Biochemist: The target is an archaeal MoaD family protein: MTSIVFRTFGNISAITKQNQMSMEFEGCTAEDFLNKLIEEFGEDMKKILFPGGSLSDLIFILINGRNIEGLEGLETKIKDGDTVSVLPMTAGG

The starting binder is a nanobody, numbered sequentially: DVQLVESGGGLVQPGGSLRLSCAASESIYSSNFMAWYRQGPGEQRELVAVINIEGLTAYADSVKGRFTISRDNAKNMVYLLMSNLRPEDTAVYYCNRMDPAPWGQGTQVTVSS

Structural biologist: Every structure and effect on binding here comes from computation, not measurement.

Biochemist: Should I expect Leu56Val to boost binding?

Structural biologist: No, expect a steep decline. In CDR2, Leu56 rests against the target's Phe60, Met89, Thr90 and Ala91, and with valine no reliable complex emerges. The shorter side chain may not reach across that patch.

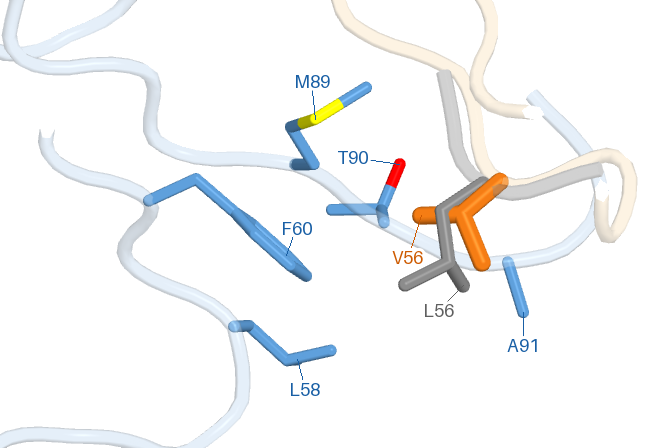
Leu56Val overlaid on the reference pose near target Phe60 and Met89, with the old side chain gray, the new orange and target residues blue. Only one of the repeated predictions is pictured each time, with dashes for its possible hydrogen bonds; the text follows the consensus of the predictions, so the two can differ.

Biochemist: Is Asp99Asn likely to strengthen binding?

Structural biologist: No, it's probably neutral. This CDR3 aspartate only grazes the target's Gly65 and Arg66, while asparagine settles against Gly65. The charge seems to contribute little here.

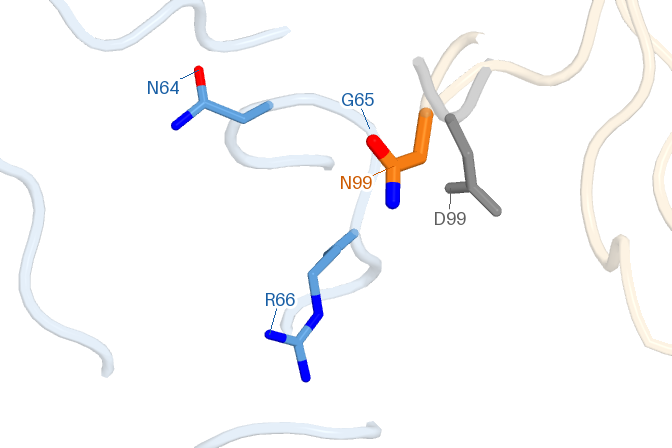
Asp99Asn beside target Asn64, Gly65 and Arg66.

Biochemist: Does Asp99Phe help or hurt?

Structural biologist: It hurts badly in the prediction, and the binder's placement becomes uncertain. A bulky aromatic ring may be ill suited to the polar target loop that aspartate brushes.

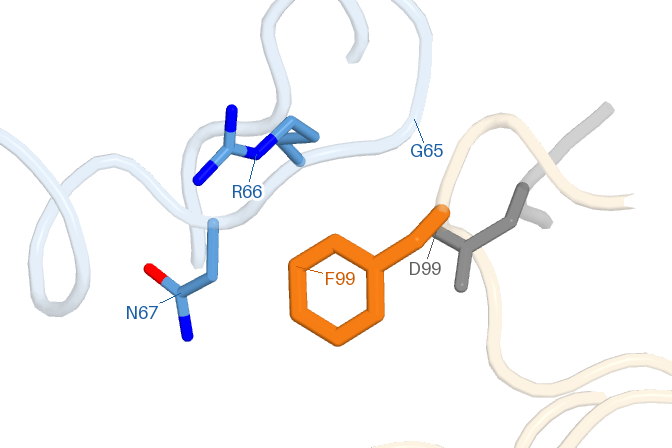
Asp99Phe near target Gly65, Arg66 and Asn67.

Biochemist: Should I expect a boost from Phe33Gly + Leu56Arg + Tyr59Asp + Pro100Arg?

Structural biologist: No, expect a large drop, with no dependable pose. In the reference, CDR1's Phe33 covers the target's Phe60, Leu62, Leu87 and Met89, Tyr59 meets its Gly93, and Pro100 skims its Asn64. Removing the ring and putting a charge at 56 plausibly spoils hydrophobic packing, but no single mutation can be blamed.

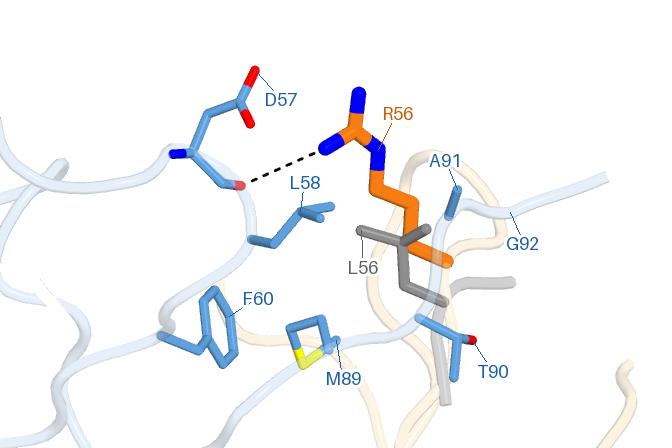
Leu56Arg, one of this mutant's changes, near target Phe60, Met89 and Thr90.

Biochemist: Is Ala58Leu likely to strengthen binding?

Structural biologist: Yes, likely. This CDR2 alanine touches the target's Phe9 and Met89, and leucine extends to Leu87 and Pro88 too, apparently filling spare hydrophobic space. Nearby, the binder's Val50 loses target Phe9 and its Asn52 loses Met89, while its Phe33 gains Asn67. This mutant becomes the reference.

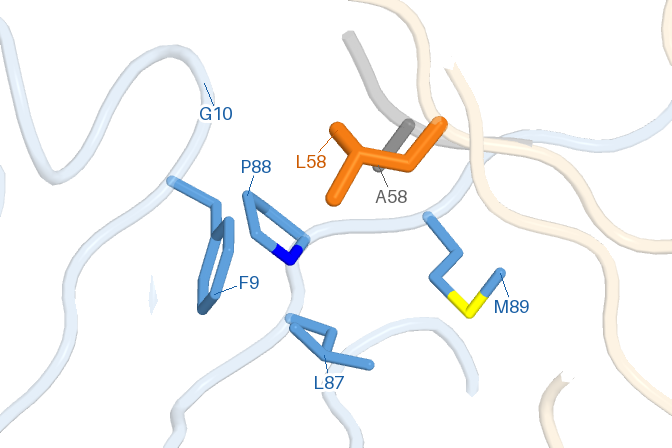
Ala58Leu among target Phe9, Leu87, Pro88 and Met89.

Biochemist: Does Thr57Val help or hurt?

Structural biologist: It's predicted to help, and it carries forward. This CDR2 position keeps its backbone-to-backbone hydrogen bond with the target's Thr90, gives up another bond to that residue, and now lies against Gly92. Valine has threonine's shape without the hydroxyl, so a nonpolar surface may suit the target's tail better.

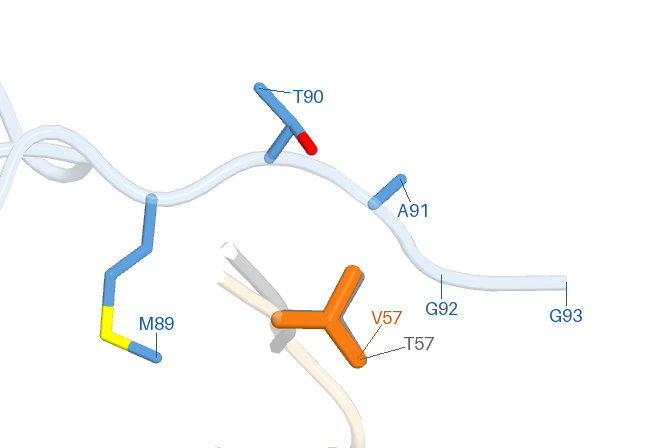
Thr57Val alongside target Thr90, Ala91 and Gly92.

Biochemist: Should I expect Ile53Pro to boost binding?

Structural biologist: No, expect no change. Neither residue makes lasting contact from this CDR2 position, although the binder's Asp99 picks up target Asn64. The reference stays.

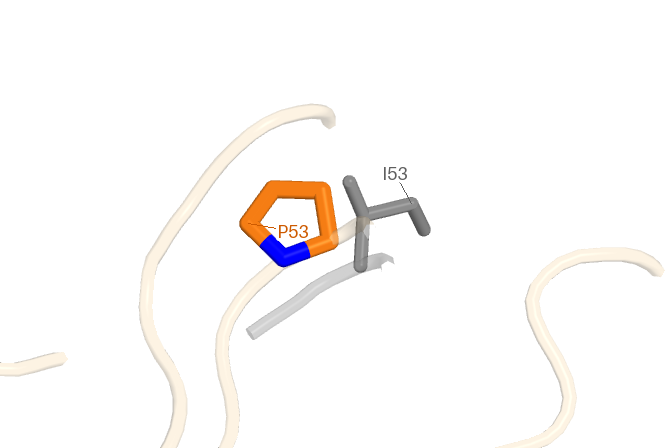
Ile53Pro, with no target residue close enough to draw.

Biochemist: Is Ile53Pro + Glu54Lys + Met98Phe + Asp99Glu likely to strengthen it?

Structural biologist: Yes, likely, and all four enter the reference. Positions 53 and 54 stay off the target. In CDR3, Met98 reaches only the target's Leu62, whereas phenylalanine also meets Phe9, Ser85 and Leu87. Glu99 adds target Asn64 to the existing Gly65 contact. The ring's wider coverage is a tempting explanation, but this mutant doesn't isolate it.

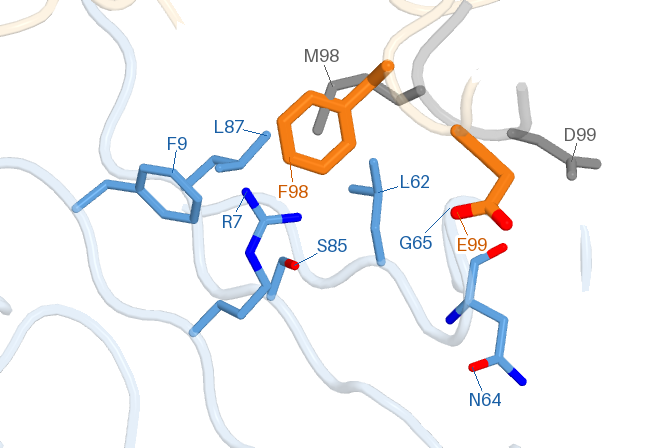
Met98Phe and Asp99Glu near target Phe9, Leu62, Asn64, Gly65, Ser85 and Leu87.

Biochemist: Does Ser30His help or hurt?

Structural biologist: Neither, by prediction. Serine and histidine both lack a steady target partner at this CDR1 position, so we keep serine.

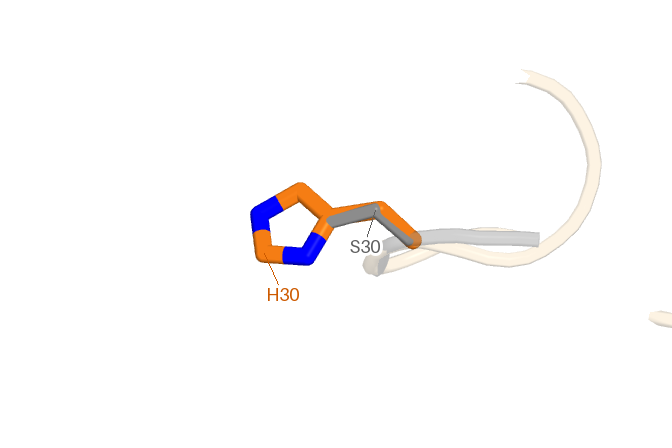
Ser30His, with no target residue within drawing range.

Biochemist: Should I expect Val50Trp to boost binding?

Structural biologist: No, expect a severe decline. Val50 in CDR2 sits against the target's Met89, and the tryptophan mutant has no trustworthy binding arrangement. There is probably too little room for so large a ring.

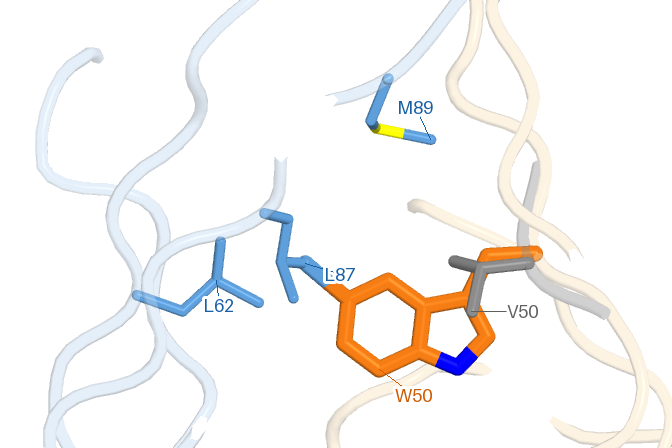
Val50Trp near target Leu62, Leu87 and Met89.

Biochemist: Is Val57Asp likely to strengthen binding?

Structural biologist: No, it probably weakens it greatly. Aspartate keeps the backbone pairing and adds hydrogen bonds to the target's Thr90 and Gly93 backbone, but loses valine's contact with Gly92. The binder's Glu99 also leaves target Asn64. Stripping water from a charged group may cost more than those bonds repay.

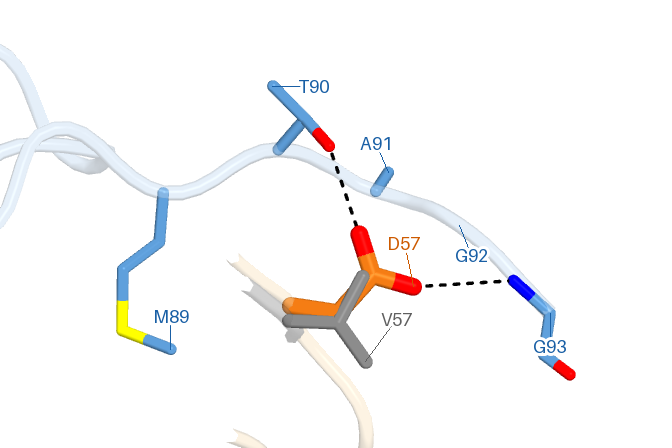
Val57Asp alongside target Thr90, Gly92 and Gly93.

Biochemist: Does Phe33Leu help or hurt?

Structural biologist: It hurts in the model. Phenylalanine spans the target's Phe60, Leu62, Leu87 and Met89, while leucine retains only Leu62. The binder's Asn52 also shifts from target Met89 to Phe60. Hydrophobicity alone seems insufficient without the ring's breadth.

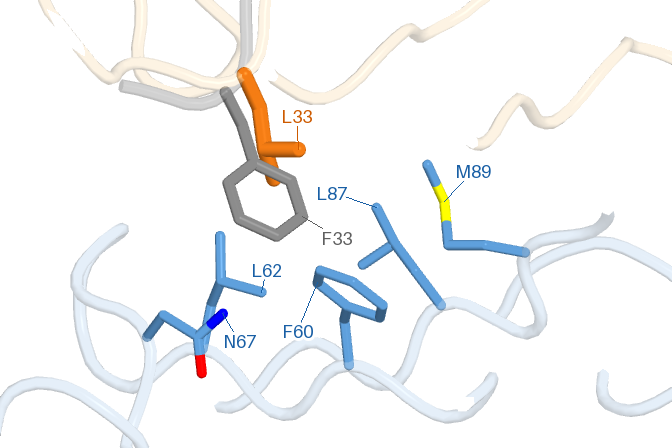
Phe33Leu facing target Phe60, Leu62, Leu87 and Met89.

Biochemist: Should I expect Leu58Ile to boost binding?

Structural biologist: No, expect a decline. Isoleucine holds the target's Leu87, Pro88 and Met89 but loses Phe9, perhaps because it branches closer to the backbone. A new salt bridge between the binder's Glu99 and target Arg7 doesn't compensate.

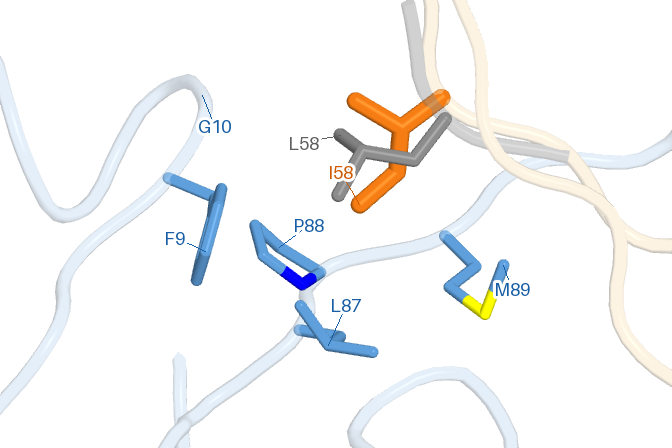
Leu58Ile among target Phe9, Leu87, Pro88 and Met89.

Biochemist: Is Pro100Gly likely to strengthen binding?

Structural biologist: Yes, likely, making this mutant the reference. Neither residue stays in contact with the target, but neighboring Glu99 trades the target's Asn64 and Gly65 for a salt bridge with Arg7 and a hydrogen bond to Ser85. Glycine's flexibility may let CDR3 present the glutamate better.

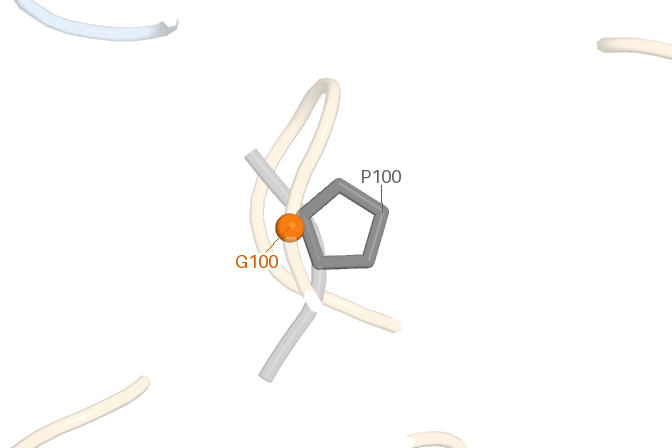
Pro100Gly, with no target residue near enough to show.

Biochemist: Does Ser31Gly help or hurt?

Structural biologist: Neither is predicted. This CDR1 position has no persistent target contact before or after, and serine stays.

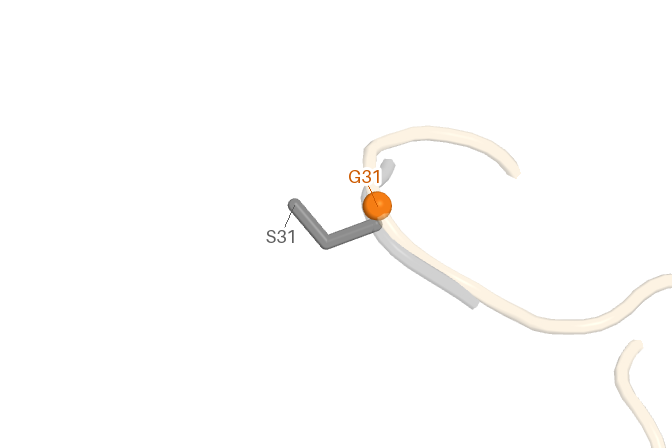
Ser31Gly, with no target residue in drawing range.

Biochemist: Should I expect a boost from Phe33Asp + Leu56Met + Val57Ile + Leu58Phe?

Structural biologist: No, expect a sharp decline. Asp33 loses the target's Leu87 and Met89 and only skims Phe60, Leu62 and Asn67. Met56 keeps the target's Leu58 and Phe60 but exchanges Thr90 and Ala91 for Met89. Ile57 preserves valine's contacts, and Phe58 swaps target Leu87 for Gly10. Given Phe33Leu, I suspect losing the ring at 33 matters, though the effects can't be separated.

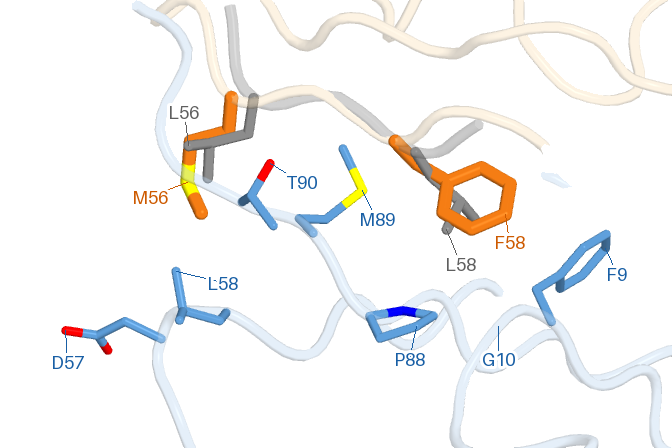
Leu56Met and Leu58Phe near target Phe9, Gly10, Leu58, Pro88 and Met89.

Biochemist: Is Ala101Thr likely to strengthen binding?

Structural biologist: No, it's probably neutral. Neither side chain engages the target steadily from this part of CDR3, so alanine remains.

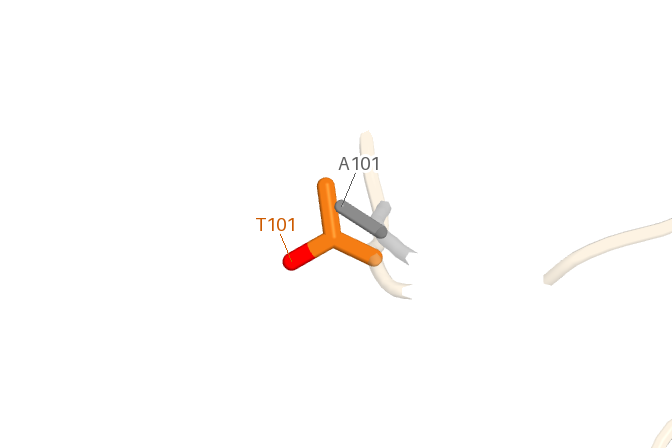
Ala101Thr, with no target residue close enough to show.

Biochemist: With Gly100 now in place, does Ser30His help or hurt?

Structural biologist: Again neither, according to the prediction. Histidine still finds no lasting partner on the target and isn't kept.

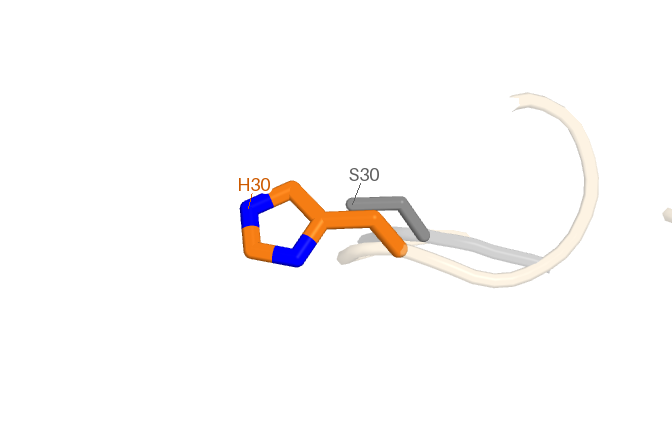
Ser30His, with no target residue near enough to draw.

Biochemist: Should I expect Tyr29Phe to boost binding?

Structural biologist: No, expect no change. This CDR1 ring makes no sustained target contact with or without its hydroxyl, so the reference stands.

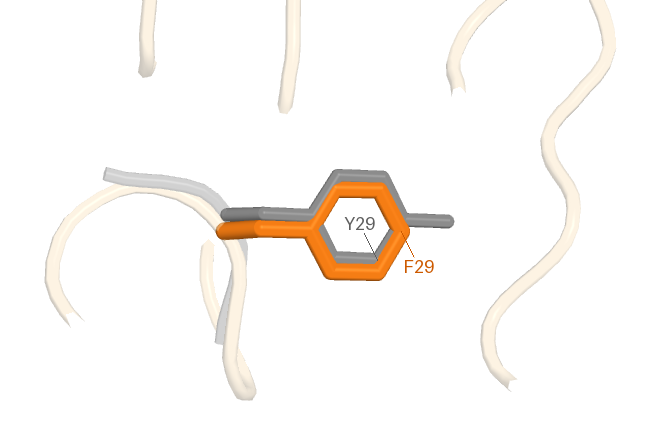
Tyr29Phe, with no target residue close enough to appear.

Biochemist: Which design comes out best overall?

Structural biologist: The one carrying Ile53Pro + Glu54Lys + Thr57Val + Ala58Leu + Met98Phe + Asp99Glu + Pro100Gly. Its interface is confidently modelled, and it is predicted to bind far better than the starting nanobody.

Its sequence is: DVQLVESGGGLVQPGGSLRLSCAASESIYSSNFMAWYRQGPGEQRELVAVINPKGLVLYADSVKGRFTISRDNAKNMVYLLMSNLRPEDTAVYYCNRFEGAPWGQGTQVTVSS

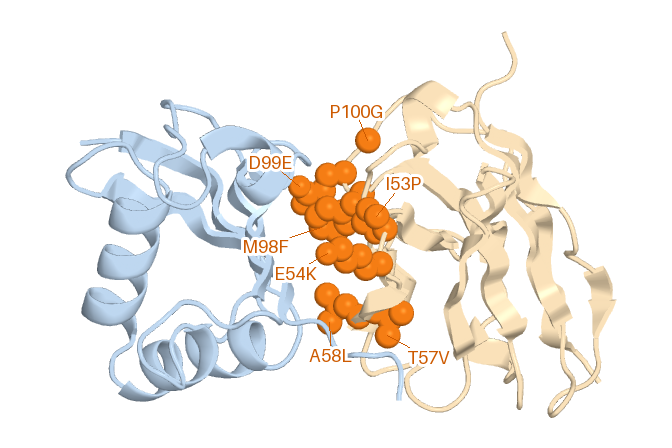
The whole final complex, with the target pale blue, the binder pale orange and side chains that differ from the start as orange spheres.

Biochemist: So what does this target want from a binder?

Structural biologist: The predictions favor closely fitted hydrophobic side chains over the target's Phe9, Phe60, Leu62, Leu87 and Met89. On the binder, that means a broad aromatic ring at 33, leucines at 56 and 58, and a compact residue such as valine at 50. Phenylalanine at 98 and framework Leu47 also cover this surface, though neither is tested alone.

At the edges, they favor nonpolar valine at 57, its backbone paired with the target's Thr90, and glycine at 100 beside a glutamate at 99 that reaches the target's Arg7 and Ser85. The substitutions tried at binder positions 29, 30, 31, 53 and 101 make little predicted difference.

The changes to avoid, on these predictions, are shrinking 33 or 56, branching near the backbone at 56 or 58, large rings at 50 or 99, and a negative charge at 57, even when it brings extra hydrogen bonds.